The target is a bacterial UBP-type domain-containing protein.

Target sequence: METSGCTHLDTLRDVRPSTTAGCEDCLRIGGRWVHLRLCLECGHVGCCDSSPNRHATRHFHATQHPVIRSFEPGEDWGWCYVDEVMIEGEELRPLKPSPAPAGQPPPA

Starting binder sequence: SEFEEFVIEQHRLIDEIMNEIIEREKSPRKRRRLKRMYREFQMQLDKFHSRIADRLREEGEERAIEIMRRMIRAFMREVMEVVQ

Backbone model:
Amino acid sequence: METSGCTHLDTLRDVRPSTTAGCEDCLRIGGRWVHLRLCLECGHVGCCDSSPNRHATRHFHATQHPVIRSFEPGEDWGWCYVDEVMIEGEELRPLKPSPAPAGQPPPA
Amino acid sequence: SEFEEFVIEQHRLIDEIMNEIIEREKSPRKRRRLKRMYREFQMQLDKFHSRIADRLREEGEERAIEIMRRMIRAFMREVMEVVQ
Repeated sequence: METSGCTHLDTLRDVRPSTTAGCEDCLRIGGRWVHLRLCLECGHVGCCDSSPNRHATRHFHATQHPVIRSFEPGEDWGWCYVDEVMIEGEELRPLKPSPAPAGQPPPA
Repeated sequence: SEFEEFVIEQHRLIDEIMNEIIEREKSPRKRRRLKRMYREFQMQLDKFHSRIADRLREEGEERAIEIMRRMIRAFMREVMEVVQ
């Protein structure tokens, strides 16, 4: 198994996503998103940096929760904001299984 | 804005195309390579957008669209080489 070098893998939790409908912050404001990200410390579902509002990154700045994973169907990778490294799915699995989200389209 | 609409539309198209290509690919090795290429391209786009305010100020919206188009074209060429 190839390691990412991330030093925050001890923060990973078997979280419950805050919503399955989309980016929770965008849903409140009527915003749009590109891709969803799941915070692996608390379950916040936010939007990626290619999105207009970048709610996942805003959530990191507000909470300092270091690790997100893709919350898109069939994607099994994460990102550590603090160490600035991509995390392969195998490193996400050994501590706690990452939830495999059901396929969910972005809003139209 | 025109740029935000372009970005959202392009990502919907890329997602649709890549999901179909990956689902139809019968080689497990090629499928894993395509998935890796796709996630790395997503991060490349995220990095591009992390500085988008500076880019729009310095170069304008039309130039940002063109750069993103070039990134997408280059990525799709690489994908097509894997599936051929």

Every structure and effect described here comes from computational prediction, and none has been measured.

Does Q42S, in the binder's second helix, make it a weaker binder of the target?

Result: No, predicted binding is essentially unchanged. The binder's Gln42 hydrogen-bonds to the target's His35 and Glu75 and rests against His35. The shorter serine makes neither bond and only grazes that histidine. These bonds may earn little overall, since polar groups must give up water to form them. The template, meaning the best design so far, remains the starting sequence.

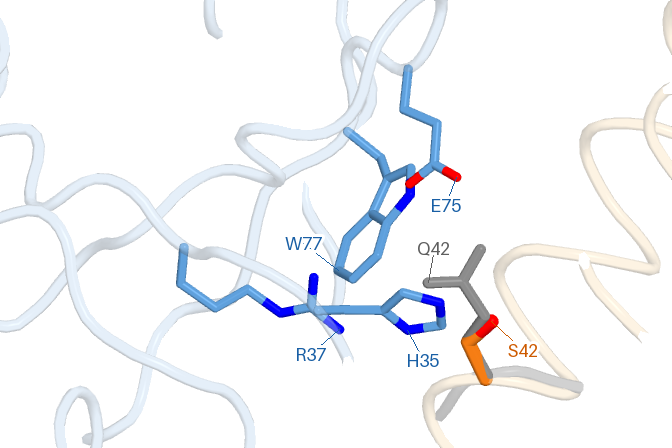
Q42S is shown with the old side chain in gray, the new one in orange, and the target's His35, Arg37, Glu75 and Trp77 in blue. These views use one predicted model apiece and draw its polar contacts as dashes; only those that persist from model to model count as bonds in the text.

What's M43R, one position along, likely to do to binding?

Result: Likely diminish it. The binder's Met43 lies against a hydrophobic patch formed by the target's Trp77, Trp79 and Met86. Arginine still reaches Trp79 and Met86 but loses Trp77, and its charged tip is probably a poor match for a surface that suits the flexible, nonpolar methionine. The template keeps Met43.

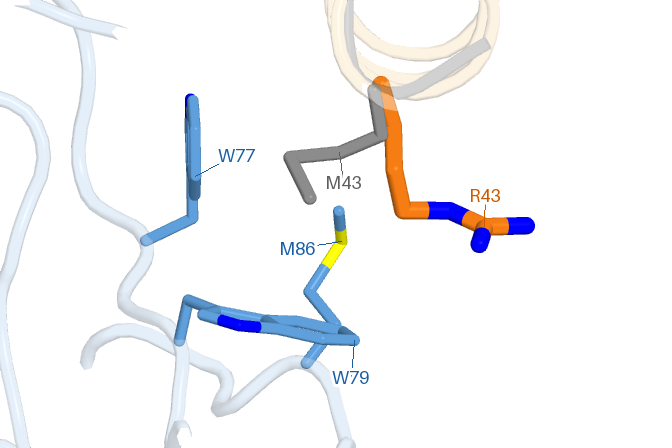
M43R is shown beside the target's Trp77, Trp79 and Met86.

Would R39A, a turn earlier on the same helix, disrupt binding to the target?

Result: No, it is predicted to enhance binding. The binder's Arg39 contacts the target's Trp77 and Met86 and forms a salt bridge with its Glu88. Alanine gives up the bridge but keeps both nonpolar contacts. Meanwhile, binder Glu40 comes to rest on target Met86, and binder Gln42 on target Trp77. A small side chain plausibly lets this stretch of helix settle closer. R39A is carried into the template.

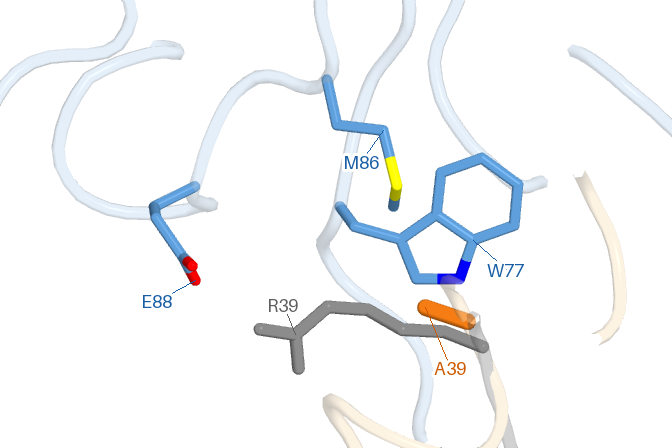
R39A is shown with the target's Trp77, Met86 and Glu88.

How would you classify the effect of A39L on interface affinity: enhancing, neutral, or detrimental?

Result: Detrimental, with a large predicted loss. Leucine touches the target's Trp77 and Met86 just as alanine does, but the contacts newly made by the binder's Glu40 and Gln42 disappear. Although leucine matches the patch chemically, its bulk seems to prop the helix away. Ala39 stays.

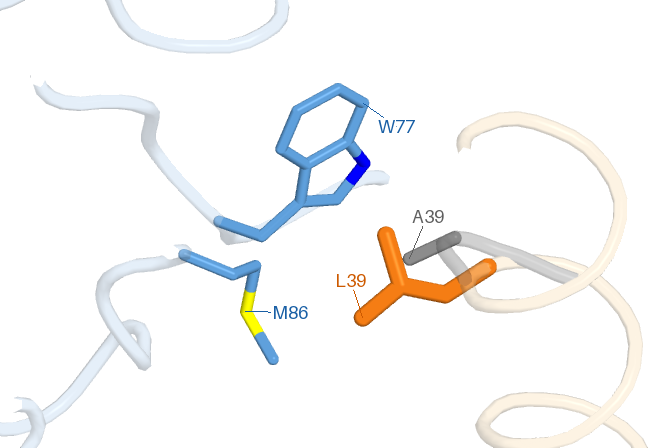
A39L appears next to the target's Trp77 and Met86.

If we introduce E40D next door, should we expect the binder to improve?

Result: No, expect no meaningful change. Aspartate keeps the charge of the binder's Glu40 but is a carbon shorter, so its contact with the target's Met86 becomes marginal. Elsewhere, binder His49 gains a hydrogen bond to target Ser50. Close packing from position 40 appears dispensable, and the edit is not kept.

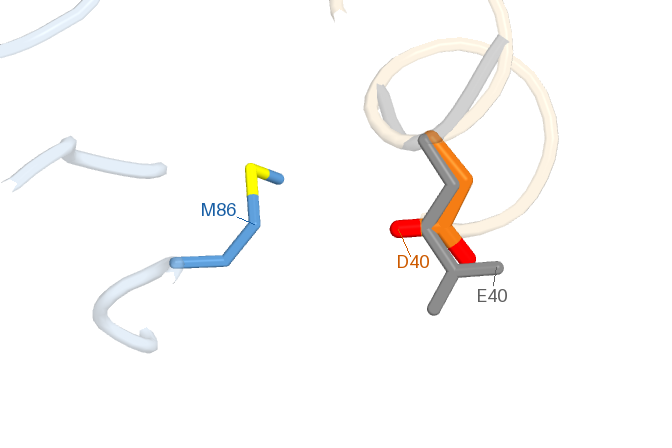
E40D is shown with the target's Met86.

Does E23A, in the first helix, weaken the binder's hold on the target?

Result: No, modelled binding stays about the same. Neither glutamate nor alanine makes a lasting contact with the target from here, so removing the charge presumably leaves the interface as it is. The template retains Glu23.

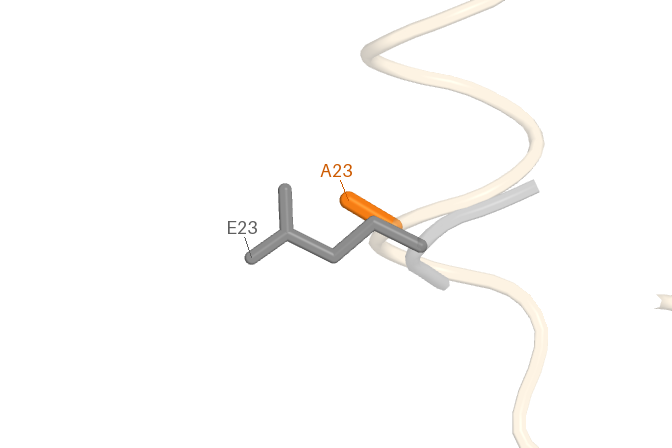
E23A is shown with no target residue near enough to draw.

What's S50E, in the binder's second helix, likely to do to binding?

Result: Likely nothing. The binder's Ser50 only brushes the target's Asp49 and Arg54. Glutamate puts a negative charge near that aspartate, which would ordinarily be unfavorable, while the hydrogen bond from binder His49 to the target's own Ser50 appears again. Water may screen the repulsion at such a peripheral site. The edit is left behind.

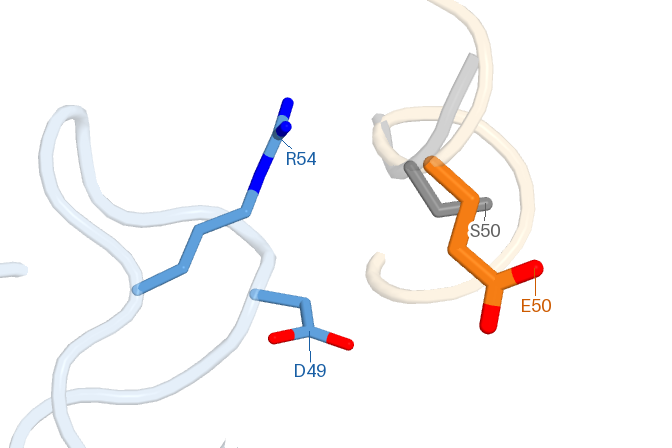
The binder's S50E is shown near the target's Asp49 and Arg54.

Would I52V, further along that helix, disrupt binding to the target?

Result: No, binding looks undisturbed in the prediction. Isoleucine and the slightly smaller valine both make only glancing contact with the target's Arg54, so there is probably little to lose by trimming a carbon. The binder keeps Ile52.

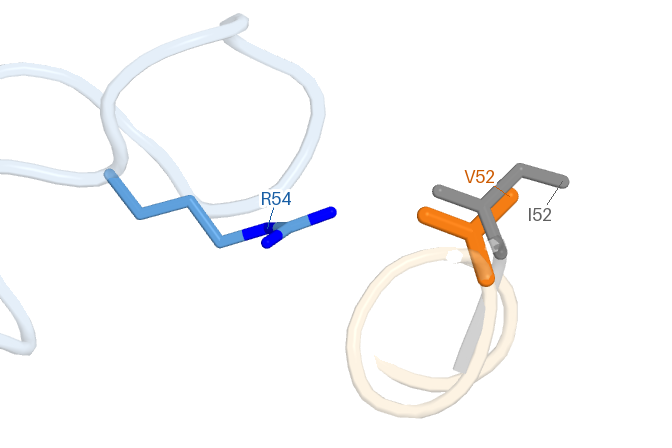
I52V appears beside the target's Arg54.

Is the effect of A39M on interface affinity enhancing, neutral, or detrimental?

Result: Detrimental, as computed. The binder's Ala39 touches both Trp77 and Met86 of the target, whereas methinine holds only Trp77. Binder Glu40 also loses target Met86, and binder Gln42 loses target Trp77. Even a flexible side chain appears to need more room than this site offers, and alanine remains.

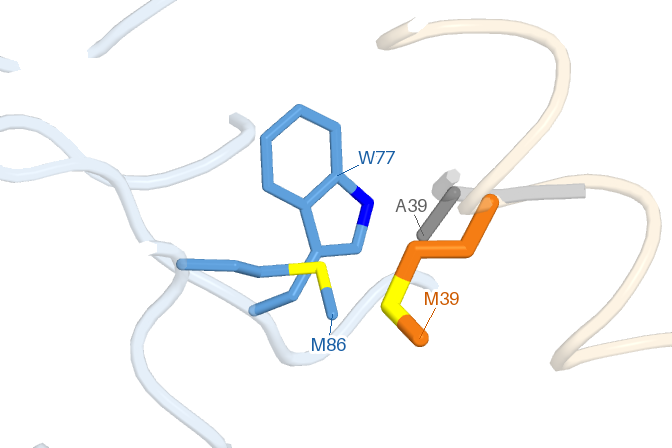
A39M is shown against the target's Trp77 and Met86.

If we introduce E40M, should we expect a better binder?

Result: No, expect much the same binding. Methinine lies against the target's Met86, as the binder's Glu40 does, and binder His49 again bonds to target Ser50. Pairing two methionines brings no evident advantage, perhaps because glutamate's carbon stem already supplies what contact is useful. The template keeps Glu40.

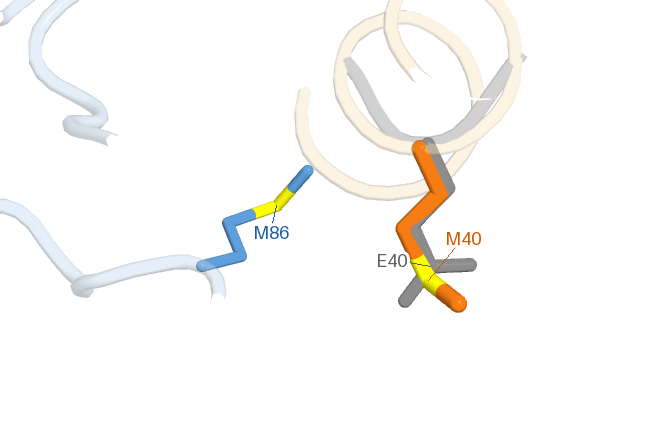
E40M appears alongside the target's Met86.

Does A39F make this a weaker binder of the target?

Result: Yes, far weaker by prediction. Phenylalanine preserves alanine's contacts with the target's Trp77 and Met86, but the neighboring packing of binder Glu40 on Met86 and binder Gln42 on Trp77 is lost once more. Arginine, leucine, methionine and phenylalanine all trail alanine here, which points to size as the limit. Methinine may suffer less than leucine or phenylalanine because it can bend aside. Ala39 is retained.

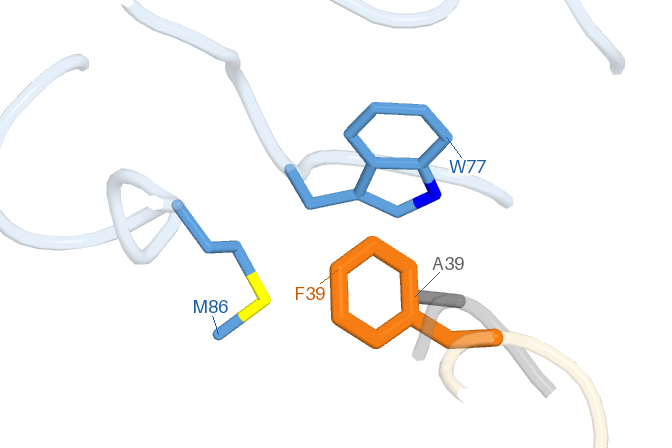
A39F is shown with the target's Trp77 and Met86.

What's the binder edit S50G likely to do to binding?

Result: Likely very little. Without the serine side chain, the faint contact with the target's Asp49 goes and the one with its Arg54 remains. Binder His49 picks up the hydrogen bond to target Serine 50. Glycine often destabilizes helices, but no penalty is apparent here. The template is unchanged.

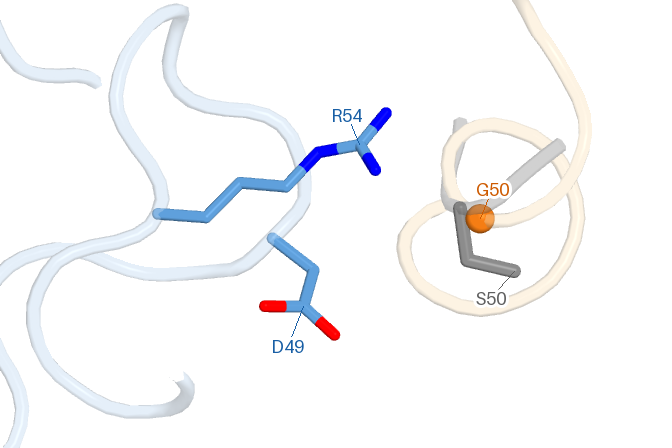
The binder's S50G appears near the target's Asp49 and Arg54.

Would L45K, in the second helix, disrupt binding to the target?

Result: Yes, predicted binding is severely disrupted. The binder's Leu45 merely skims the target's Ser50, and lysine skims both that residue and target His35. Binder Asp15 also ends up near the like-charged Glu72 of the target. These contacts hardly explain so large a decline. One possibility is that leucine helps hold the binder's helices together, a job for which a charged side chain is ill suited. Leu45 stays.

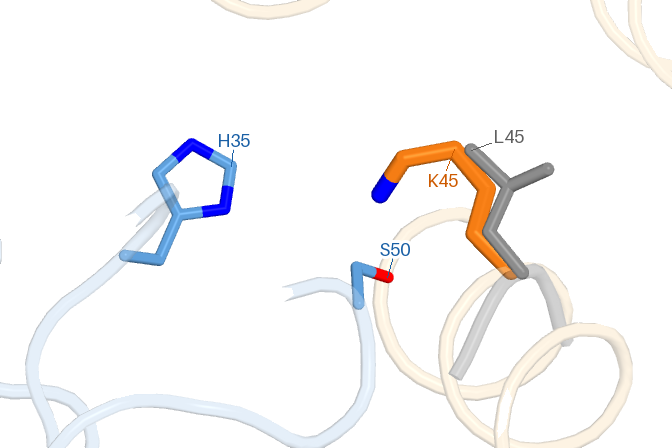
L45K is shown with the target's His35 and Ser50.

How should we classify the effect of the adjacent edit, D46T, on affinity: enhancing, neutral, or detrimental?

Result: Strongly detrimental in the prediction. The binder's Asp46 forms a salt bridge with the target's Arg37, hydrogen-bonds to both the backbone and side chain of target Ser50, and sits against target Asp49. Threonine keeps only the Asp49 contact.

The surrounding interface shifts too. Binder Val7 and His11 engage target Ser50, and binder His49 meets target Asp49, while binder Glu4 and Gln42 lose their packing against target Pro52 and His35, respectively. The carboxylate seems to anchor the binder in a way that a neutral hydroxyl cannot. The template keeps Asp46.

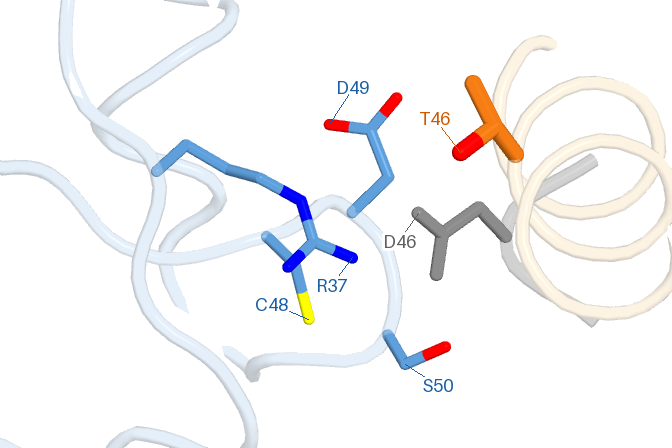
D46T is shown among the target's Arg37, Cys48, Asp49 and Ser50.

If we introduce H11Y in the first helix, should we expect the binder to improve?

Result: No, expect no real difference. The binder's His11 rests on the target's Val34, and tyrosine extends that contact to target His35 and Ser50. The bond from binder His49 to target Ser50 also returns. The larger ring evidently fits, but the contacts do not explain why it brings no benefit. His11 remains in the template.

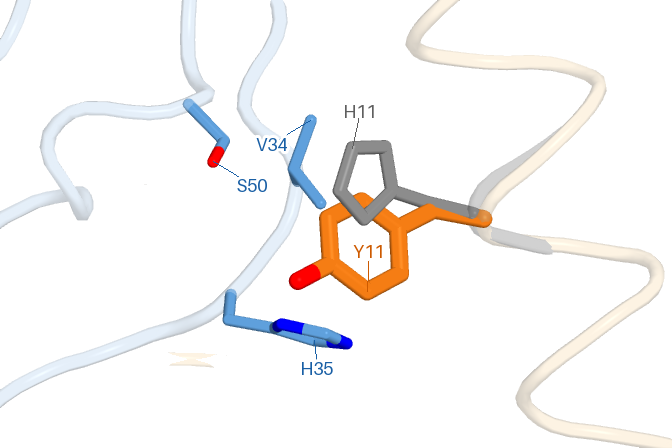
H11Y appears with the target's Val34, His35 and Ser50.

Does D15K, a charge reversal one turn further on, make the binder weaker?

Result: No, computed binding is about level. The binder's Asp15 touches and hydrogen-bonds to the target's His35. Lysine leaves that partner to lie against target Glu72 and form a salt bridge with it. One polar interaction plausibly compensates for the other, and the edit is not carried forward.

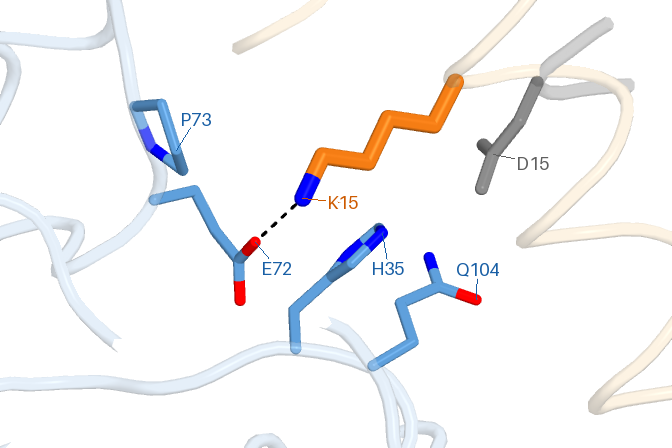
D15K is shown near the target's His35, Glu72, Pro73 and Gln104.

What's I8F, earlier in the first helix, likely to do to binding?

Result: Likely enhance it. The binder's Ile8 contacts only the target's Arg32, while phenylalanine spreads across the target's loop residues Arg32, Trp33, Val34 and Pro52. Its broad, flat ring probably covers surface that isoleucine cannot reach. Binder His49 also bonds to target Ser50, but that bond appears in several neutral designs, so the new packing is the likelier cause. I8F joins the template.

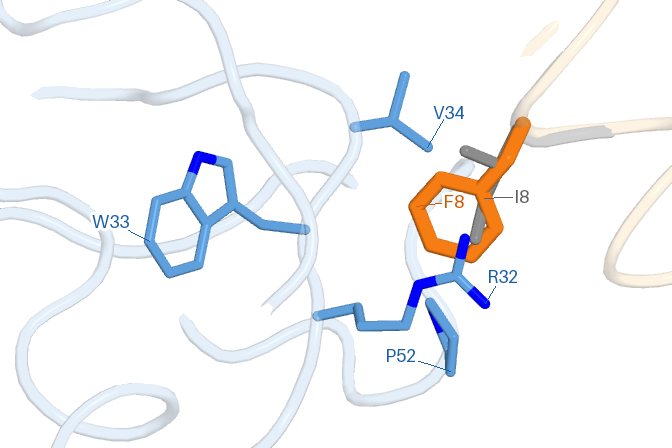
I8F is shown with the old binder laid onto the new pose, beside the target's Arg32, Trp33, Val34 and Pro52.

The best design overall is I8F/R39A. It is predicted to bind far better than the starting design, and its interface is modelled with confidence.

Final binder sequence: SEFEEFVFEQHRLIDEIMNEIIEREKSPRKRRRLKRMYAEFQMQLDKFHSRIADRLREEGEERAIEIMRRMIRAFMREVMEVVQ

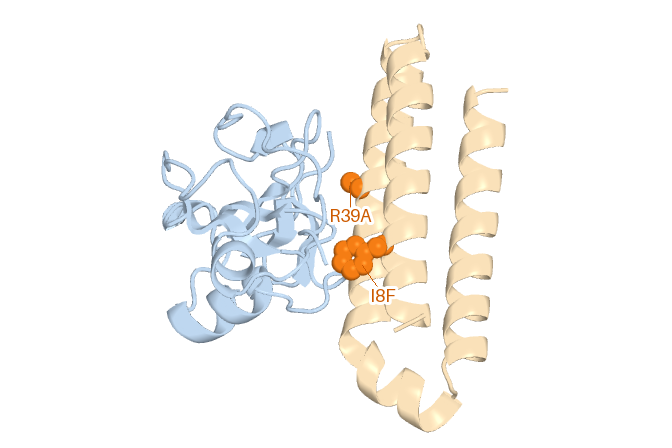
The whole final complex is shown with the target in pale blue, the binder in pale orange, and the side chains changed by I8F/R39A as orange spheres.

So what does this target want from a binder? On the binder's second helix, the predictions favor aspartate at 46 to engage the target's Arg37 and Ser50, nonpolar methionine at 43 to cover the target's Trp77, Trp79 and Met86, and a small alanine at 39 against target Trp77. They also favor keeping leucine at 45, possibly for the sake of the binder's own fold. On the first helix, they favor aromatic phenylalanine at 8, lying across the target's Arg32, Trp33, Val34 and Pro52.

Binder positions 11, 15, 23, 40, 42, 50 and 52 tolerate the individual edits tried, without predicted gain. The predictions argue against bulk at 39, a positive charge at 43 or 45, and loss of the carboxylate at 46. They favor choosing size site by site, with more side chain where target surface lies within reach and less where the helix appears to need a close approach.